Fitting an antibody to the terminase small subunit

This site on the terminase small subunit posed a mixed chemical problem. Its helices exposed greasy side chains next to charged ones, and the neighboring loops were rich in acids. An antibody had to cover the nonpolar surface without cutting charges off from water and leaving them unpaired.

The target sequence was: MPMLDGLEDAGRIVGRQEQATQKLIKGFMEGREPNAIAAFICESMISLAQNIDAQNAKGREISRNMTSLLGYVQQLQSIYEDSPDDGDDELAELVKDSKA

The starting antibody Fv was: VH: QVQLQESGPGLVKPSETLSLTCTVSGFSVRFFDWHWVRQAPGKGLEWLGVIDLKRKTNYNTPFTSRLTISVDTSKNQFSLKLSSVTAADTAVYYCAREKKHYFGHWGQGTLVTVSS VL: EIVLTQSPDFQSVTPKEKVTITCRASQSVGKRLHWYQQKPDQSPKLLIKHASTLQSGIPSRFSGSGSGTDFTLTINSLEAEDAATYYCQQNNGLPVTFGQGTKLEIK

Here is the predicted structure of the unmutated complex.
């Protein structure tokens, strides 16, 4: 049995959309100073991503939830429109590369 | 703003387990990669390990059998456990947040002395 | 493991002089080399990130240069508060490593 190298919150499985959303938030927020509104939006994005993973696992449609998630992404970008980070913006890359 | 603070016992007996917690404020611990670094008295900085966004850990080679790093998102903390300690493990222990491959935020450090 | 070797280990310096500290990596780290200042009983403080980018709030007398294996931290016109130990750090490959440190003292 392999040894676990680090434990997440015990017993919880992190789905694909949640992992992608965590990576997006990390990339965007690493170069920026968090504030209360940004923190709220980021937590809301995680909650929505978890819901998307749950709906996907049940074979349900997720298009409305994905639209909502992209809306939060846009709101986060709007908060920092005049505050570019000192490096690459992973969020902007993900939005540009999104599939039709 | 993002702040980190180490806490834990300052004195640990040889052969026991050193256990430290880093409390993060200002943003969620779930979104970043978190490191532990130590510094023996009068010596340089020694990297111990990291827990990444996916909760995968990487430990410095001398510590692979003794070190565990973990995250508790509900308390906004990450932790270090170092087993089977000796006097050589006496050091100031720092937690740090990785930001684009550098450490922009550090805790204040906590001295842990390993002594009988 | 990527070994970082700083030079010198120690330097006693007169105020207002220029100080140069070097860091050599045992293999290329690109620009993923960073400089920290540490005063006694304090945690390290980031000075220079990605070889040459000055961290916000750090005085402009500090600068960094280099890429690959050879890196330099420069303090133009040293001030008394710059007495500290300086470390380079790479995070291009795991394990993360630090240089052995350079201690600056004021004459």
């Amino acid at each position: 049995m392999p040894m676990l190298d680090g434990l997440e919150d015990a017993g919880r499985i992190v789905g694909r959309q949640e992992q992608a959303t965590q990576k997006l938030i990390k990339g965007f927020m690493e170069g920026r100073e968090p504030n209360a509104i940004a923190a709220f939006i980021c937590e809301s994005m995680i909650s929505l991503a978890q819901n998307i993973d749950a709906q996907n696992a049940k074979g349900r449609e997720i298009s409305r939830n994905m639209t909502s998630l992209l809306g939060y992404v846009q709101q986060l970008q709007s908060i920092y429109e005049d505050s570019p980070d000192d490096g690459d913006d992973e969020l902007a890359e993900l939005v540009k590369d999104s599939k039709a | 703003q993002v702040q980190l603070q180490e806490s834990g016992p300052g004195l640990v007996k040889p052969s026991e387990t050193l256990s430290l917690t880093c409390t993060v404020s200002g943003f969620s611990v779930r979104f970043f990669d978190w490191h532990w670094v130590r510094q023996a008295p009068g010596k340089g900085l020694e990297w111990l390990g990291v827990i990444d966004l996916k909760r995968k850990t990487n430990y410095n080679t001398p510590f692979t059998s003794r070190l565990t790093i973990s995250v508790d998102t509900s308390k906004n903390q990450f932790s270090l456990k170092l087993s089977s300690v000796t006097a050589a493990d006496t050091a100031v222990y720092y937690c740090a947040r990785e930001k684009k491959h550098y450490f922009g935020h550090w805790g204040q450090g906590t001295l842990v002395t390993v002594s009988s | 493991e990527i070994v970082l070797t700083q030079s010198p280990d120690f330097q006693s310096v007169t105020p207002k002089e220029k100080v140069t500290i070097t860091c050599r990596a045992s293999q290329s780290v690109g620009k993923r080399l960073h400089w920290y200042q540490q005063k006694p009983d304090q945690s390290p403080k980031l000075l220079i990130k990605h070889a040459s980018t000055l961290q916000s709030g750090i005085p402009s007398r500090f600068s960094g240069s280099g890429s690959g294996t050879d890196f330099t931290l420069t303090i133009n016109s040293l001030e008394a508060e710059d007495a500290a130990t300086y470390y380079c750090q790479q995070n291009n490959g795991l394990p993360v490593t630090f240089g052995q440190g350079t201690k600056l003292e004021i004459k």

All structures here were computed, so every binding effect is a prediction and not a measurement. Antibody residues are labeled heavy or light and numbered sequentially along each chain. Each mutant was compared with the reference, the best design up to that point.

Heavy Lys100Ser, in CDR-H3, scored below the starting design. The lysine had rested against target Glu30 and formed a salt bridge with target Asp85, whereas the mutant could not be placed reliably on the target. Serine is short and neutral, so it probably could replace neither the packing nor the charge.

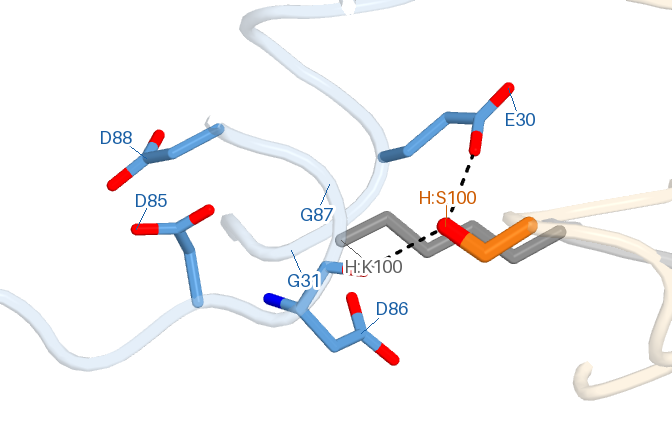
Heavy Lys100Ser near target Glu30 and Asp85, with the old side chain in gray, the new one in orange and target residues in blue. Each close-up shows one of several predicted models, with close polar atoms joined by dashes; only those that persist from model to model count as bonds in the text.

Predicted binding was weaker with heavy Phe27Tyr in CDR-H1. The phenylalanine had lain among target Ile25, Met29, Pro34, Ala39 and Cys42, a largely nonpolar patch. Tyrosine gave no dependable model of the complex, perhaps because its hydroxyl would have to shed water there without finding a partner.

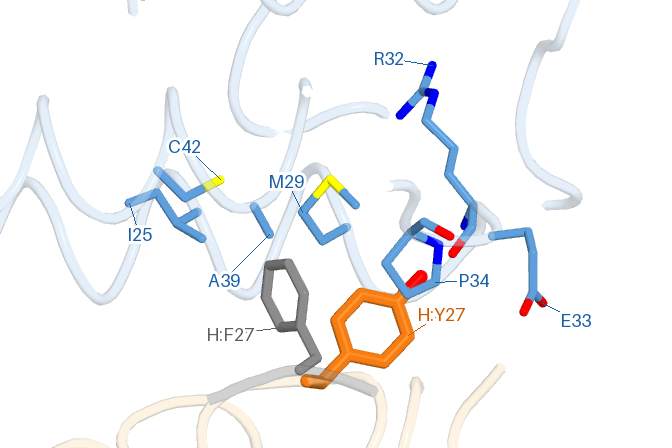
Heavy Phe27Tyr, overlaid on the reference pose, with target Ile25, Met29, Pro34, Ala39 and Cys42.

In the same loop, heavy Phe31Thr scored below the reference. The ring had covered target Ile25, Cys42 and Ile46, and without it the binding arrangement became uncertain. A small, polar threonine was presumably unable to span that hydrophobic surface.

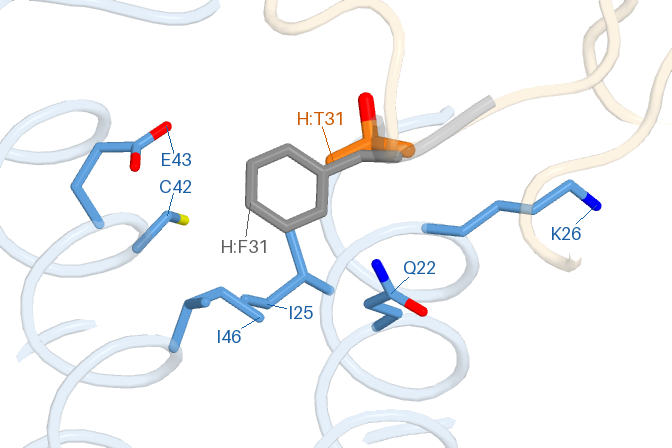
Heavy Phe31Thr, overlaid on the reference pose, with target Ile25, Cys42 and Ile46.

Heavy Gly26Arg, also in CDR-H1, weakened predicted binding. The glycine had only grazed target Pro34, and the mutant had no well-defined placement, so contacts explained little. Glycine permits backbone shapes that other residues resist, which may have mattered directly beside heavy Phe27.

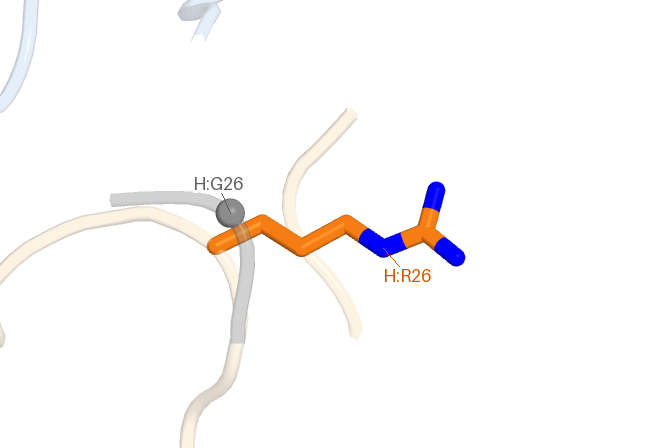
Heavy Gly26Arg, with no target residue close enough to be drawn.

The CDR-H2 change heavy Ile51Leu scored below the reference. Isoleucine had made only marginal contact with target Gly6, too little to explain why the leucine complex was poorly defined. The two side chains differ in branching, so the effect may have arisen within the antibody's own packing.

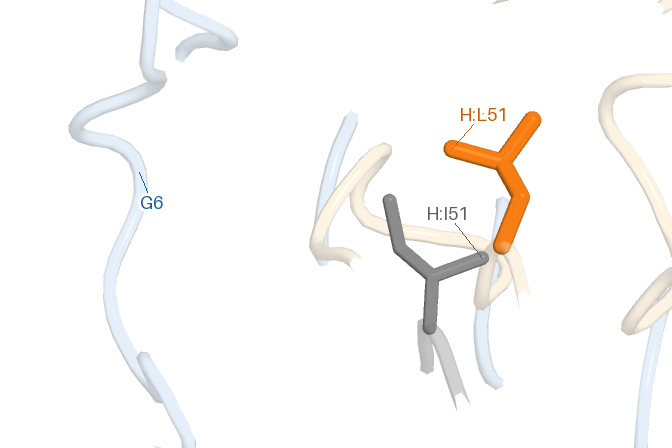
Heavy Ile51Leu near target Gly6.

With heavy Phe32Leu in CDR-H1, predicted binding was weaker. Phenylalanine had leaned on target Met29 and Glu30. The mutant's model was too uncertain to show what leucine did in its place, leaving the cause open.

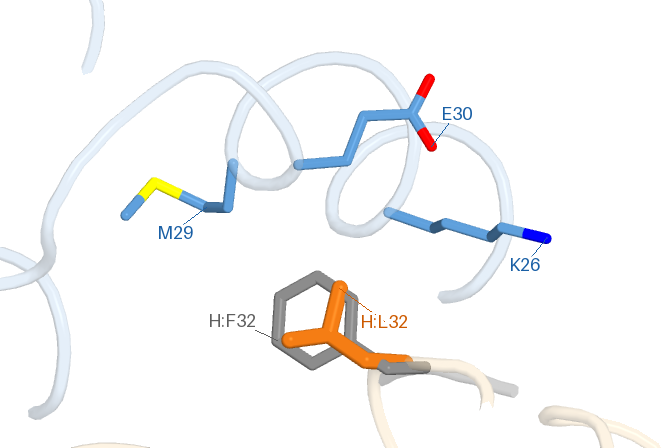
Heavy Phe32Leu with target Lys26, Met29 and Glu30.

Heavy Lys100Asn, in CDR-H3, scored below the reference. No trustworthy arrangement replaced the one in which lysine met target Glu30 and Asp85. Asparagine can donate hydrogen bonds to an acid, but it likely lacked the reach or the charge needed here.

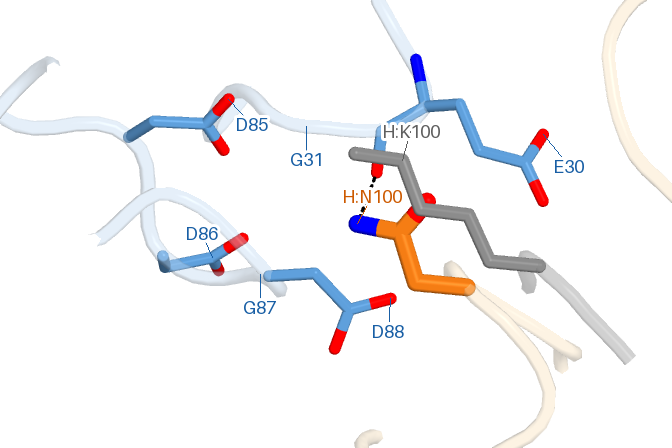
Heavy Lys100Asn with target Glu30, Gly31, Asp85 and Asp86.

Heavy Lys100Gln also gave weaker predicted binding, again without a reliable complex. Glutamine comes closer to lysine's length, yet cannot form its salt bridge with target Asp85. Taken together, serine, asparagine and glutamine suggested that the positive charge mattered. The starting design remained the reference.

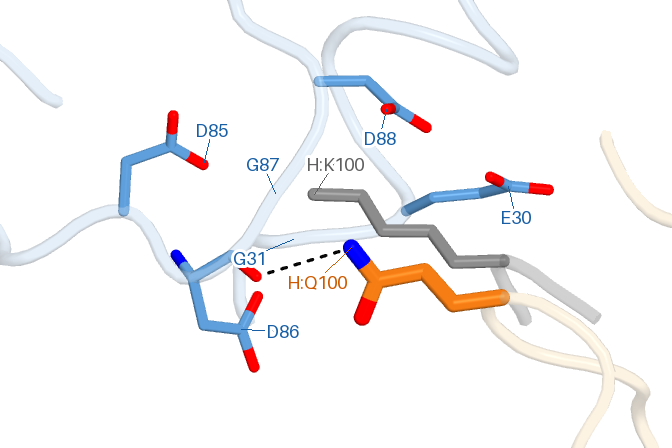
Heavy Lys100Gln with target Glu30, Gly31, Asp85 and Asp86.

Heavy Leu53Tyr, in CDR-H2, scored above the starting design and became the reference. Leucine had touched target Gln22 and Lys26, and tyrosine kept both while extending to target Lys23. Although these target residues have polar tips, their stems are hydrocarbon. A broad ring probably covered those stems more fully, with a hydroxyl that tolerated the polar surroundings.

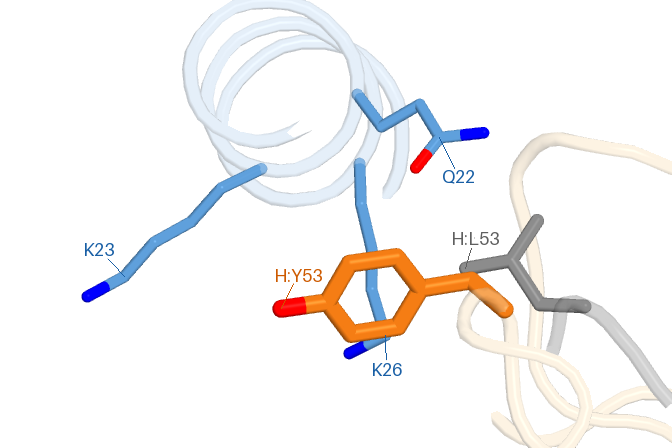
Heavy Leu53Tyr with target Gln22, Lys23 and Lys26.

Light Gly30Leu, in CDR-L1, left predicted binding about the same. Neither residue held a steady contact with the target. The antibody did shift: heavy Lys99 gained packing against target Glu30 and a salt bridge with target Asp86, and the heavy Lys100 backbone hydrogen-bonded to that same glutamate. These additions brought no clear net benefit, and the change was not kept.

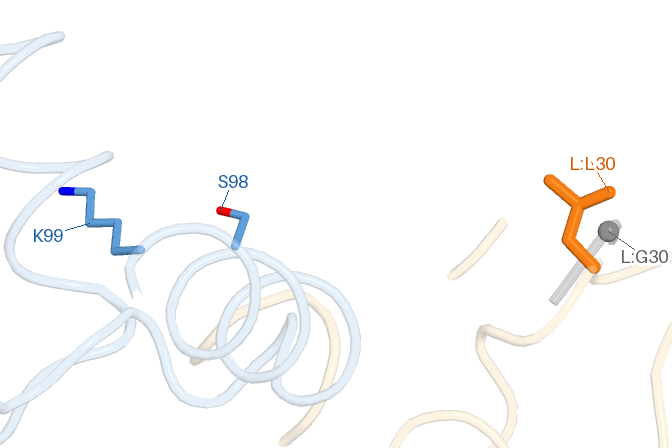
Light Gly30Leu with target Ser98 and Lys99.

Heavy Phe32Leu, now made alongside heavy Tyr53, strengthened predicted binding and was carried forward. In this reference the phenylalanine touched target Lys26, Met29 and Glu30, and leucine kept only the latter two. The antibody settled differently, so that heavy Phe31 reached target Glu43 and heavy Arg97 hydrogen-bonded to the backbone of target Met29 and Glu30, while heavy Arg30 left target Ile46.

The smaller side chain may have made room for this new seating. Only the residue at heavy position 53 distinguished this mutant from the earlier Phe32Leu, showing how a change's predicted effect can reverse with its background.

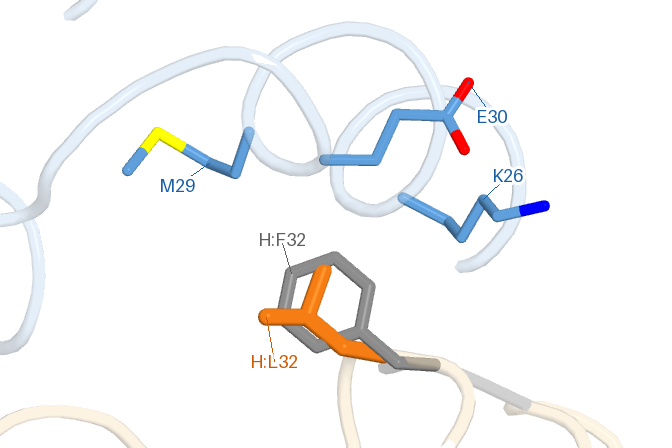
Heavy Phe32Leu beside target Lys26, Met29 and Glu30.

Heavy Asp33Lys, in CDR-H1, scored far below the new reference. Aspartate had formed a salt bridge with target Lys26, and the mutant found no convincing position on the target. Reversing the charge most likely turned an attraction into a repulsion between lysines.

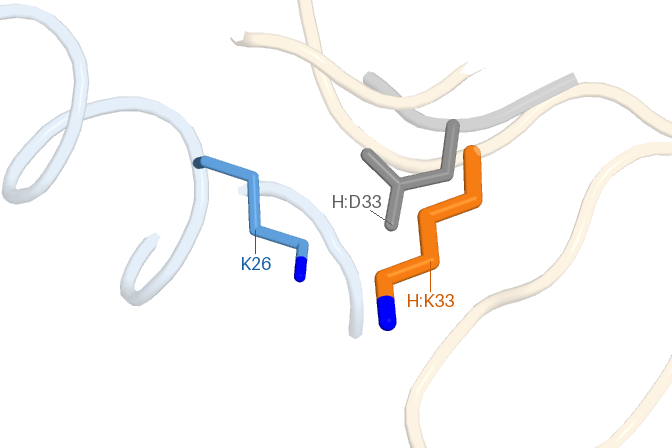
Heavy Asp33Lys, overlaid on the reference pose, with target Lys26.

Predicted binding was much weaker with heavy Phe31Tyr. Phenylalanine had contacted target Ile25, Cys42, Glu43 and Ile46. Tyrosine retained Ile25 and Cys42, added target Met29 and hydrogen-bonded to Glu43, but it gave up Ile46, and heavy Ser28 lost its own hydrogen bond to Glu43. The hydroxyl thus seemed to trade one polar contact for another while pulling the ring off part of its hydrophobic seat.

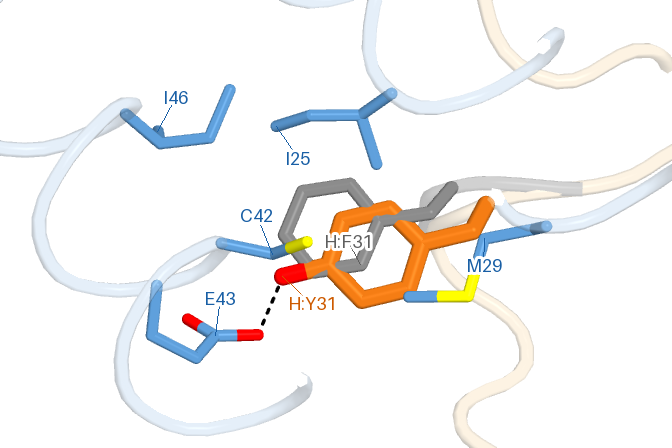
Heavy Phe31Tyr with target Ile25, Met29, Cys42, Glu43 and Ile46.

Heavy Phe27Tyr, repeated on the current reference, scored far below it. Here the phenylalanine sat against target Met29, Pro34, Ala39 and Cys42, and tyrosine once more left the complex ill defined. A loss in both backgrounds supported the idea that this patch disfavored a hydroxyl.

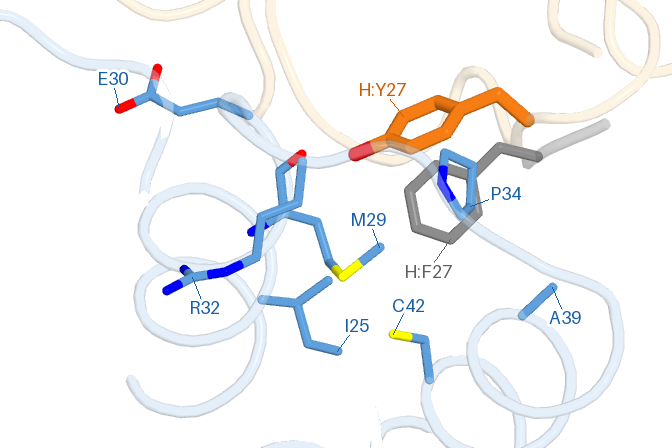
Heavy Phe27Tyr, overlaid on the reference pose, with target Met29, Pro34, Ala39 and Cys42.

Heavy Tyr53Val made predicted binding far weaker. Where tyrosine had spanned target Gln22, Lys23 and Lys26, valine reached only Lys26. Heavy Asp33 gained packing against that lysine, but heavy Ser28 lost its hydrogen bond to target Glu43. Across valine, leucine and tyrosine, larger side chains covered more of the helix, a plausible reason for the advantage of tyrosine.

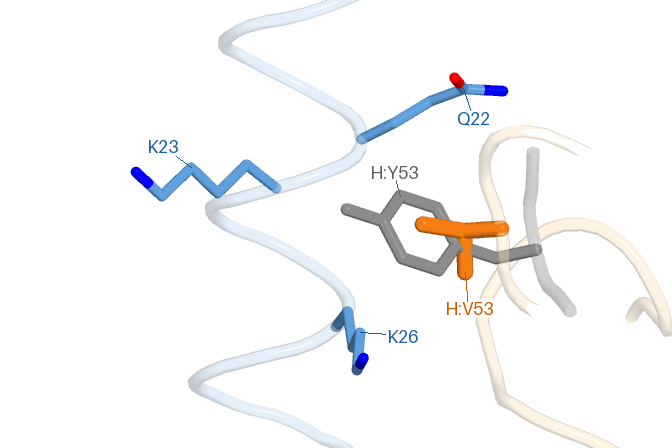
Heavy Tyr53Val with target Gln22, Lys23 and Lys26.

Heavy His105Gln, in CDR-H3, scored above the reference and was kept. Both residues hydrogen-bonded to target Glu33, so the differences in contact lay elsewhere. The heavy Val2 backbone gained a hydrogen bond to target Glu33, and heavy Lys100 gained one to the backbone of target Gly27, while the bond from heavy Ser28 to target Glu43 disappeared. The more flexible glutamine may have held its partner while letting nearby groups approach.

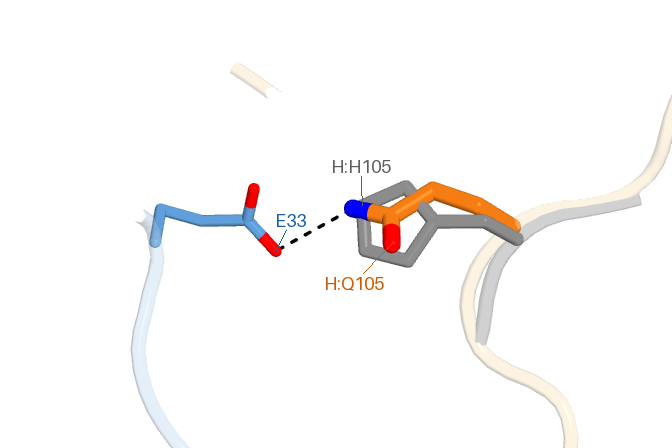
Heavy His105Gln with target Glu33.

The best design overall carried heavy Phe32Leu + Leu53Tyr + His105Gln. It scored far above the starting design, and its interface was modeled with confidence.

Its sequence was: VH: QVQLQESGPGLVKPSETLSLTCTVSGFSVRFLDWHWVRQAPGKGLEWLGVIDYKRKTNYNTPFTSRLTISVDTSKNQFSLKLSSVTAADTAVYYCAREKKHYFGQWGQGTLVTVSS VL: EIVLTQSPDFQSVTPKEKVTITCRASQSVGKRLHWYQQKPDQSPKLLIKHASTLQSGIPSRFSGSGSGTDFTLTINSLEAEDAATYYCQQNNGLPVTFGQGTKLEIK

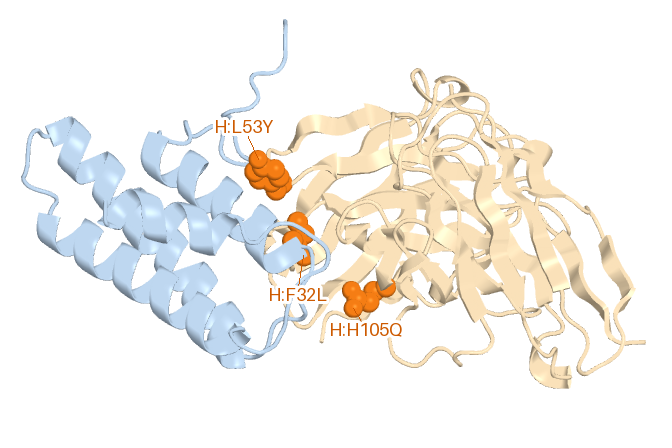
The whole final complex, with the target in pale blue, the antibody in pale orange and the side chains that differ from the start as orange spheres.

For this target, the predictions favored a hydrophobic center bordered by matched charges. Phenylalanines at heavy 27 and 31 covered the nonpolar surface around target Ile25, Met29, Cys42 and Ile46. A broad tyrosine at heavy 53 lay along target Gln22, Lys23 and Lys26, and leucine was preferred at heavy 32 only once that tyrosine was present.

Around this center, the favored model paired heavy Asp33 with target Lys26, heavy Lys100 with target Glu30 and Asp85, and heavy Gln105, Arg97 and Lys99 with target Glu33. Salt bridges at untested positions also joined heavy Arg30 to target Glu43, heavy Arg55 to target Glu8 and light Lys49 to target Asp86.

The predictions argued against adding hydroxyls to the central phenylalanines, shrinking heavy 31 or 53, neutralizing heavy 100 or reversing the charge at heavy 33. They also preferred glycine to arginine at heavy 26 and isoleucine to leucine at heavy 51, although those positions hardly met the target.